# Nanobody variants against Chlorobaculum tepidum CT0611

The nanobody covered a mixed polar and hydrophobic surface of the UPF0758 protein CT0611 from Chlorobaculum tepidum. One part was a positively charged loop and helix near the target's N-terminus. The other was a strand and short helix near its C-terminus, carrying acidic and aromatic side chains.

Target sequence: MNLKVKGARDVFEYMKGRIPDETKEHLFVLFLSTKNQILRHETITIGTLTASLIHPREIFKAAIRESAHSIILVHNHPSGDVQPSNADKQVTSILKKAGDLLQIELLDHVIVGNNDWFSFRDHALL

Starting nanobody: QVQLQESGGGLVQPGSSLRLSCAASGFTFSEYHMDWVRQAPGKGPEWVSMIFPSGSYTYYATSVKGRFSISRDNPSKTLYLQMNSLRPEDSAVYYCAKEFEYDSGTYSRGQGTQVTVSS

The predicted pose of the binder on its target:
């Protein structure tokens, strides 16, 4: 049964227990149905996030294969501080532009910490 | 159903203070960060401030930092915005917001409270 996400808190709850090594930064993509159900997630990178490590064609190739209507980006900060870095903002901008062109919306980017999260959409950064 | 009710707005002179309140119900208030968003006529919404569920961290837009203070009282399910040194550019309808709702494409927010700063 696929989990429906209504907002960023549900994304945060979904990621609990799904980060293999919390001491390392992971970037995930969630593929969503038309009803905002999580079809599956996929690890994009492990390690310090930079824009040069992001390959939109590979992310959206996977999204098309999954028949995703939209995607959500999720990454963790091992420090627990959920404030977005400049790299986080840059990655978000790149994937938003690609998603707009392909009509597979980047619905949100959620940074997760120990007990908190930060949503780009909640803060009008997306 | 999420219900948010803002109050405390009014017409004031520049340099004045106002304290906004937001009464919340229909969700577990203490588990969500809460935001203030404002919207002036003919403009898009502008994020103002955010407070974490525990109240331990607060964030502000640069335009209000140092003048506005966000706080919350989890037992009473109430969010506050203390607005000091008000300027004419602070005039807007102020909304408290729970989170962006993916299905509707909007914030969970109330009907807002009008703040007008004019000489």
């Amino acid at each position: 049964m696929n989990l429906k996400v209504k907002g960023a808190r549900d994304v945060f709850e979904y990621m609990k227990g799904r980060i293999p090594d919390e001491t390392k930064e992971h970037l995930f993509v969630l593929f969503l149905s038309t009803k905002n159900q999580i079809l599956r997630h996929e690890t994009i990178t492990i390690g310090t996030l930079t824009a040069s490590l992001i390959h939109p064609r590979e992310i959206f190739k996977a999204a098309i294969r999954e028949s995703a209507h939209s995607i959500i980006l999720v990454h963790n900060h091992p420090s627990g501080d959920v404030q977005p870095s400049n790299a986080d903002k840059q990655v978000t901008s790149i994937l938003k532009k690609a998603g707009d062109l392909l009509q597979i919306e980047l619905l949100d980017h959620v940074i997760v910490g120990n007990n908190d999260w930060f949503s780009f959409r909640d803060h009008a950064l997306l | 159903q999420v219900q948010l009710q803002e109050s405390g707005g009014g017409l004031v002179q520049p340099g004045s203070s106002l304290r906004l309140s937001c009464a919340a119900s229909g969700f577990t208030f203490s588990e969500y960060h809460m935001d203030w968003v404002r919207q002036a006529p003919g403009k898009g919404p502008e994020w103002v401030s955010m407070i974490f569920p525990s109240g331990s961290y607060t964030y502000y837009a640069t335009s209000v930092k140092g003048r506005f203070s966000i706080s919350r009282d989890n037992p009473s399910k109430t969010l506050y915005l203390q607005m000091n040194s008000l300027r004419p550019e602070d005039s807007a309808v102020y909304y408290c917001a729970k989170e962006f709702e993916y299905d509707s494409g909007t914030y969970s927010r109330g009907q807002g409270t009008q703040v007008t700063v004019s000489s």

Numbering is sequential along each chain and follows no antibody convention. All structures and outcomes here are computed predictions, plausible but untested by experiment.

Initially, the binder's CDR1 met target Arg9, Trp117 and Asp122, while CDR2 lay against target Val82, Gln83, Asp116 and His123. CDR3 reached from the target's N-terminal loop to its Arg121 and Asp122. Each mutant was made from, and compared with, the best design so far, called the incumbent.

1. D103W, in CDR3, came out far behind in the prediction and was dropped. Binder Asp103 had formed a salt bridge with target Lys4 and a hydrogen bond with target Asn36. With tryptophan, the nanobody could not be placed reliably. Losing a small, negatively charged partner for these polar residues was a plausible cause, as was the added bulk.

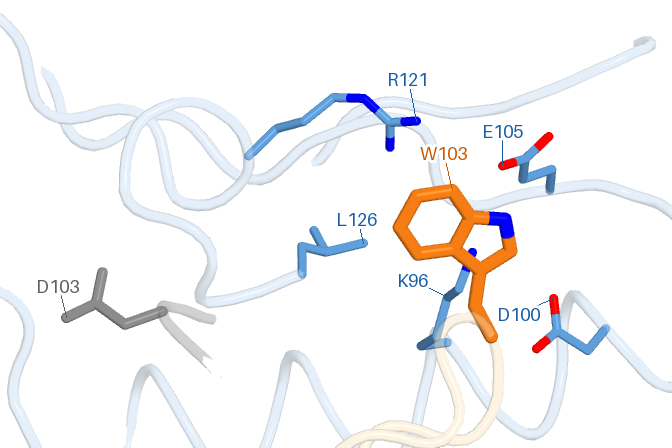
D103W, with the old binder laid onto the new pose, showing the old side chain in gray, the new in orange, and target Lys96, Asp100, Glu105, Arg121 and Leu126 in blue. The close-ups each come from a single predicted structure, whose polar contacts are dashed; the discussion ignores those that don't recur across predictions.

2. F100M, also in CDR3, was expected to give a weaker binder, so the incumbent stayed. Binder Phe100 had rested against target Arg121 and Asp122. Methionine kept the Arg121 contact and the backbone hydrogen bond to Asp122, but no longer packed against that aspartate. A flexible chain probably covered this helix less well than a flat ring, although contacts also shifted elsewhere.

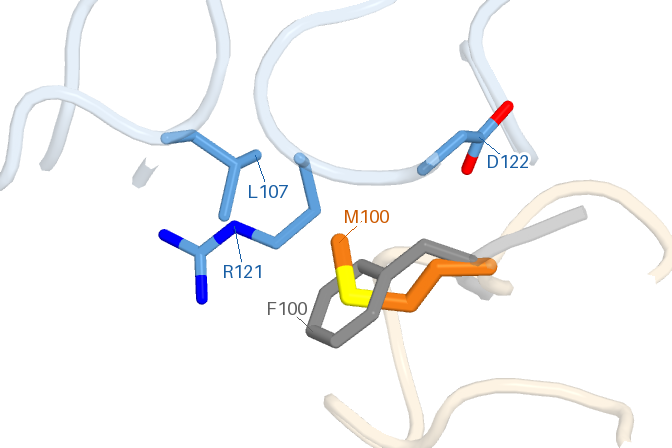
F100M beside target Leu107, Arg121 and Asp122.

3. F100W came out slightly ahead in the prediction and became the incumbent. Tryptophan preserved the phenylalanine's contacts with target Arg121 and Asp122, and binder His33 gained a hydrogen bond to target Trp117. Together with the methionine result, this suggested that a broad aromatic face suited the position.

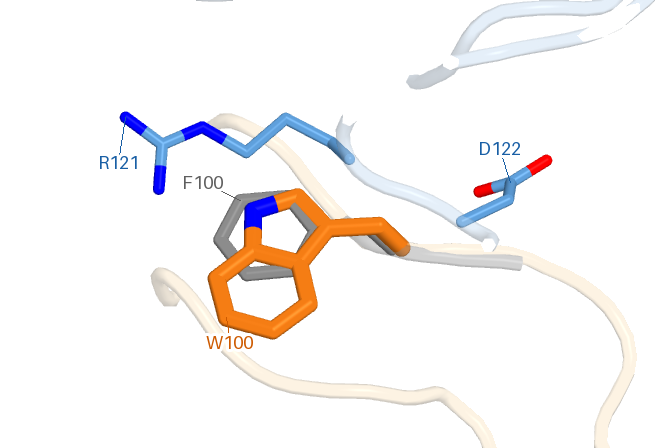
F100W beside target Arg121 and Asp122.

4. Y102F, in CDR3, finished about level in the prediction, and tyrosine was retained. Both rings nestled among target Val5, Lys6, Gly7, Ile72, Leu107 and Asp108, and the main-chain hydrogen bond with Lys6 persisted. Removing the hydroxyl cost hydrogen bonds to target Asp108 and the Ala8 backbone. These apparently added little, perhaps because polar groups must give up bonds to water to pair with each other.

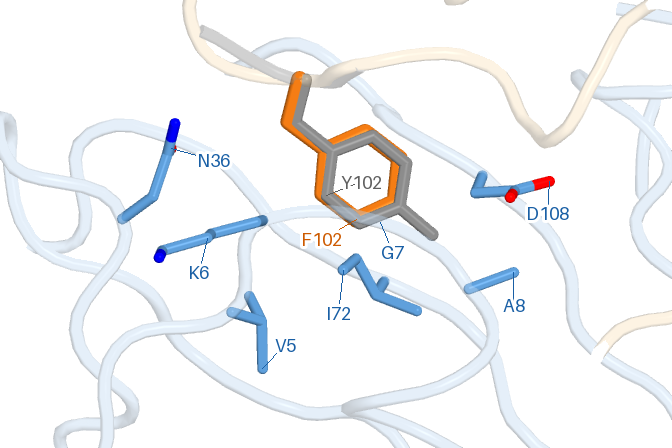
Y102F among target Val5, Lys6, Gly7, Ala8, Ile72 and Asp108.

5. H33L, in CDR1, was expected to make a far weaker binder and was set aside. Binder His33 had lain against target Trp117 and hydrogen-bonded to both it and Asp122. The mutant yielded no trustworthy binding arrangement. Leucine has neither a flat ring nor side-chain hydrogen-bonding groups, and either absence may have mattered.

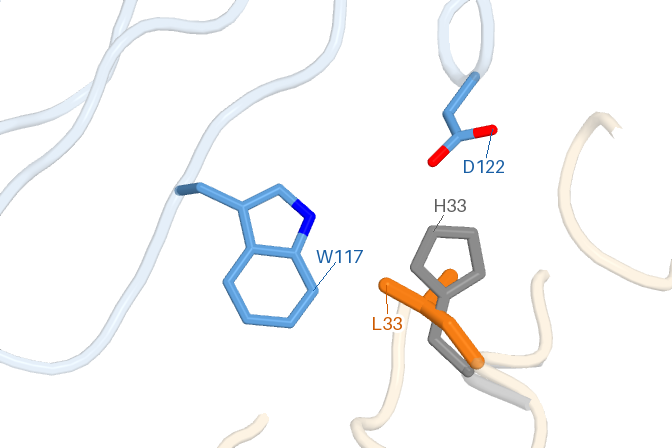
H33L, with the old binder laid onto the new pose, near target Trp117 and Asp122.

6. With H33Y, the design fell behind in the prediction, so histidine remained. Tyrosine contacted target Trp117 and His123 and hydrogen-bonded to the Trp117 backbone, but the bond to Asp122 disappeared. Binder Glu31 also lost its backbone hydrogen bond to target Arg9. A polar ring seemed enough to preserve a binding arrangement, though the longer tyrosine may have displaced its neighbors.

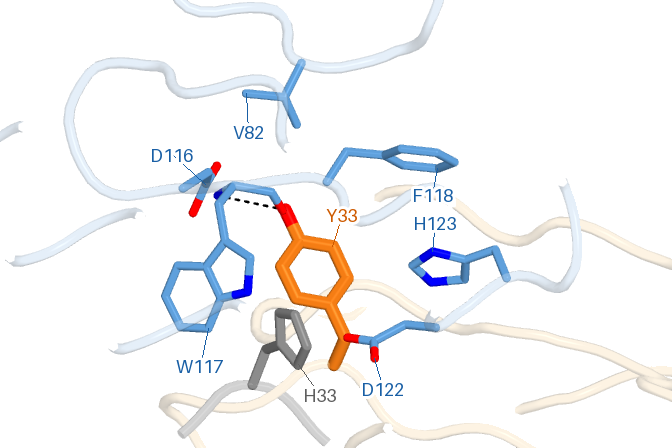
H33Y with target Val82, Asp116, Trp117, Phe118, Asp122 and His123.

7. D35H, in CDR1, came out far ahead in the prediction and was carried forward. Binder Asp35 had hydrogen-bonded to target His123, whereas histidine only grazed Asp122 and His123. Binder His33 also lost its bond to target Trp117, and binder Trp100 its packing against Asp122, so the contacts alone did not explain the gain. The likeliest benefit was the removal of a negative charge near target Asp122.

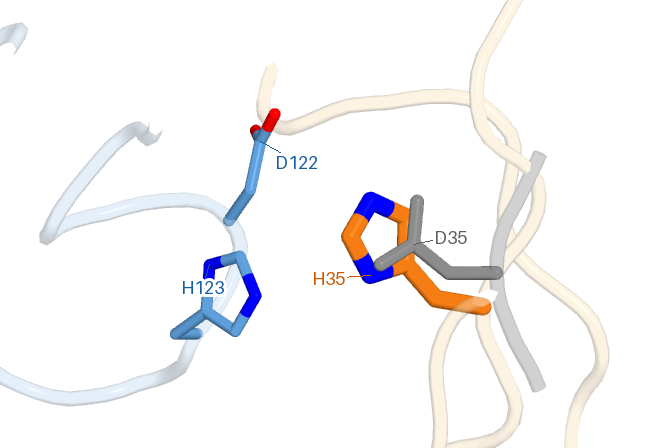
D35H beside target Asp122 and His123.

8. M50I, in CDR2, gave what was expected to be a weaker binder and was not kept. Binder Met50 had only brushed target His123 in the incumbent, and isoleucine pressed against it more closely. Other contacts were traded: binder His33 bonded to the target Trp117 backbone instead of Asp116, and binder Tyr59 left target Gln83. Isoleucine branches near its backbone, which may have forced these adjustments.

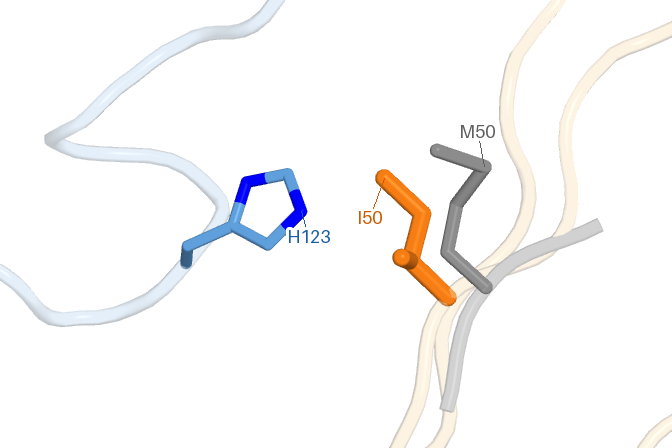
M50I beside target His123.

9. M50K edged slightly ahead in the prediction and became the incumbent. Lysine also packed more closely than methionine against target His123, but so had isoleucine, so that contact could not explain the ranking. An unbranched chain may have fitted more easily, and a positive charge may have suited the neighborhood of target Asp122.

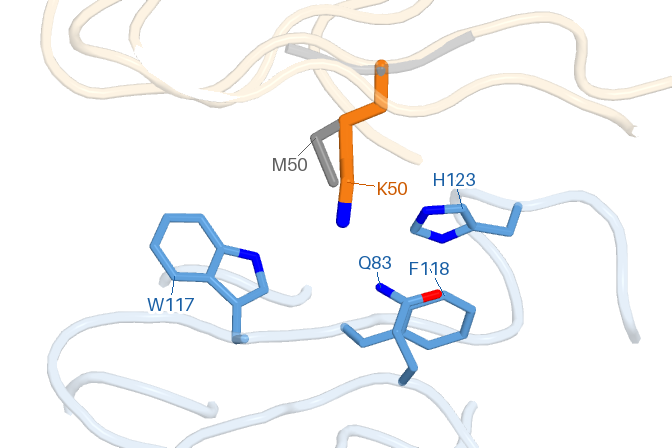
M50K with target Gln83, Trp117, Phe118 and His123.

10. F52E in CDR2 and Y102H in CDR3 together came out far behind in the prediction, and neither was kept. Binder Phe52 had leaned on target Asp116, while binder Tyr102 had filled the site around target Val5, Val11, Ile72 and Leu107. No dependable placement emerged for the mutant. Glutamate could have repelled Asp116, and histidine could have been too small and polar for the hydrophobic site, but their effects could not be separated.

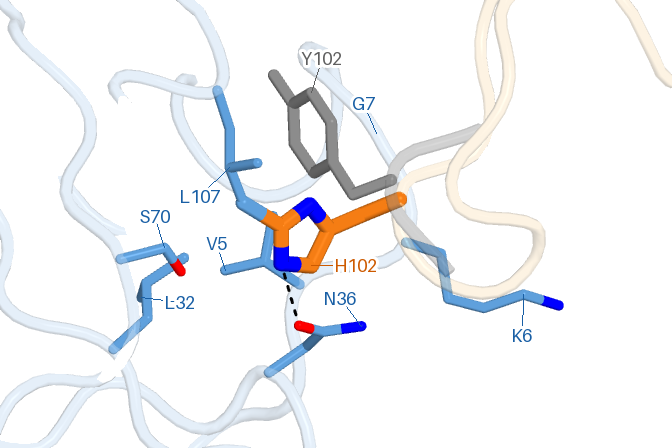
Y102H with target Val5, Lys6, Gly7, Leu32, Asn36, Ser70 and Leu107.

11. H35D combined with F52H was expected to be a far weaker binder, leaving the incumbent in place. Where binder His35 had made only light contact, aspartate put a negative charge close to target Asp122. Binder His52 kept the packing against target Asp116 and added a hydrogen bond to the Asn115 backbone, while binder Lys50 gained a salt bridge with Asp122. Repulsion at position 35 would agree with mutant 7, although a cost from F52H could not be excluded.

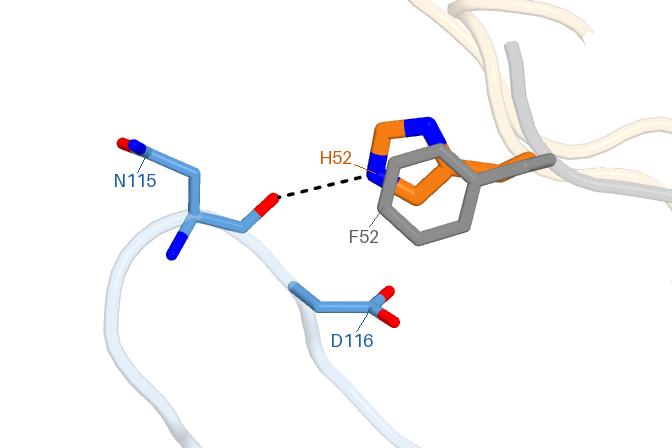
F52H beside target Asn115 and Asp116.

12. E31D in CDR1, paired with F52N, was expected to be a stronger binder, and both changes were carried forward. Binder Asp31 kept the glutamate's salt bridge and backbone hydrogen bond with target Arg9 and now also packed against it. Binder Asn52 gave up the ring's contact with target Asp116 and found no lasting partner. The gain could have come from a closer fit at Arg9, from removing a hydrophobic ring beside a charge, or from both.

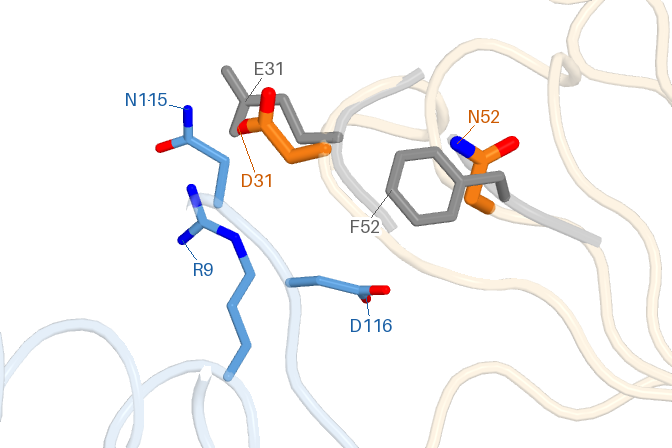
E31D and F52N with target Arg9, Asn115 and Asp116.

13. Y107F, in CDR3, came out behind in the prediction, so tyrosine stayed. The ring still lay against target Asp122, but the hydrogen bonds to the backbone of target Arg121, Asp122 and Ala124 were gone. Unlike the hydroxyl of binder Tyr102, this one seemed to matter, probably because it satisfied exposed backbone groups at the end of the helix.

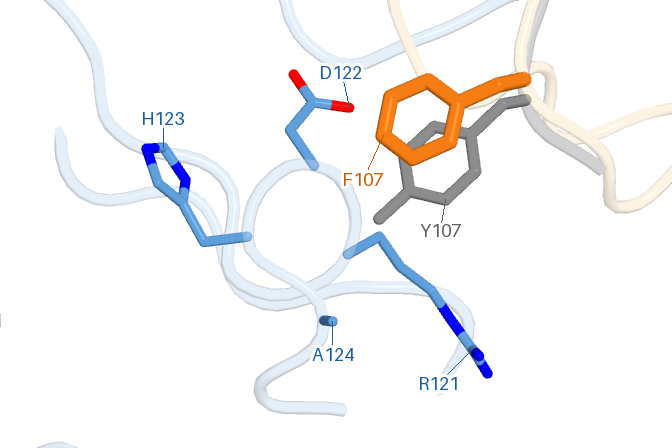
Y107F beside target Arg121, Asp122, His123 and Ala124.

14. H35K left the design far behind in the prediction and was discarded. Where histidine had scarcely met the target, lysine formed a salt bridge with Asp122 and a hydrogen bond to its backbone. However, binder Trp47 lost contact with target His123, and binder Tyr107 lost its bonds to the target Arg121 and Ala124 backbone. Accommodating a long, charged chain apparently cost more than the salt bridge returned.

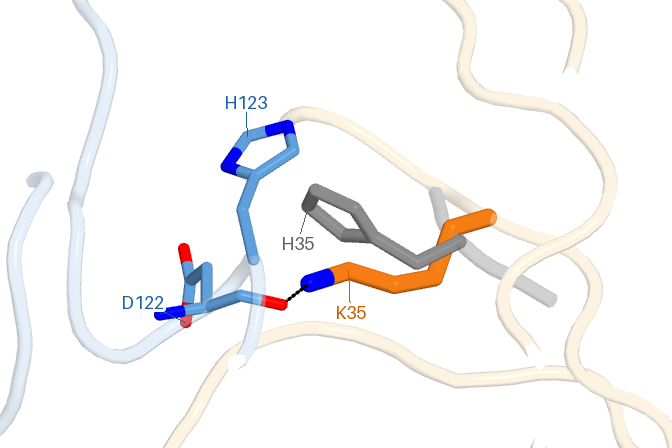
H35K beside target Asp122 and His123.

The best design overall was mutant 12, carrying E31D, D35H, M50K, F52N and F100W. It was expected to be a far stronger binder than the start, and its interface was modelled with confidence.

Final nanobody: QVQLQESGGGLVQPGSSLRLSCAASGFTFSDYHMHWVRQAPGKGPEWVSKINPSGSYTYYATSVKGRFSISRDNPSKTLYLQMNSLRPEDSAVYYCAKEWEYDSGTYSRGQGTQVTVSS

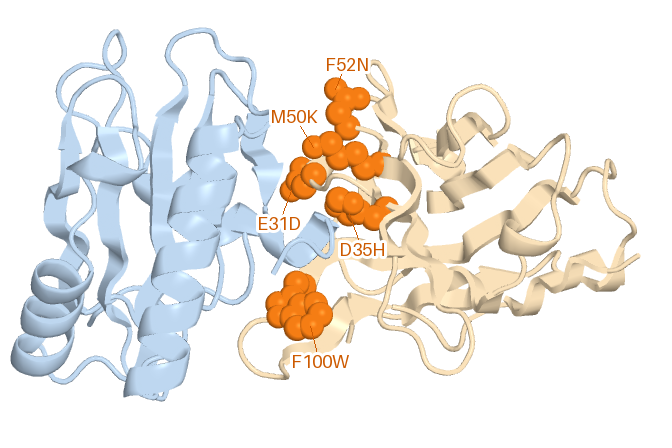
The whole final complex, with the target in pale blue, the binder in pale orange and the side chains that differ from the start as orange spheres.

Against this target, the predictions favor a binder that surrounds the helix at target Arg121 to His123. On the binder, that means a large aromatic at 100, tyrosine with its hydroxyl at 107, and histidine at 33 against target Trp117. At binder position 35 they favor a largely neutral histidine, and at 50 an unbranched chain, with lysine slightly preferred.

Along the target's N-terminal segment, they favor tyrosine or phenylalanine at binder position 102, with acidic residues at 103 and 31 facing target Lys4 and Arg9, respectively. Binder Asp31 and Asn52 are supported only as a pair. The predictions argue against aspartate or lysine at 35, leucine or tyrosine at 33, isoleucine at 50, methionine at 100, tryptophan at 103 and phenylalanine at 107, even where such a change adds a contact of its own.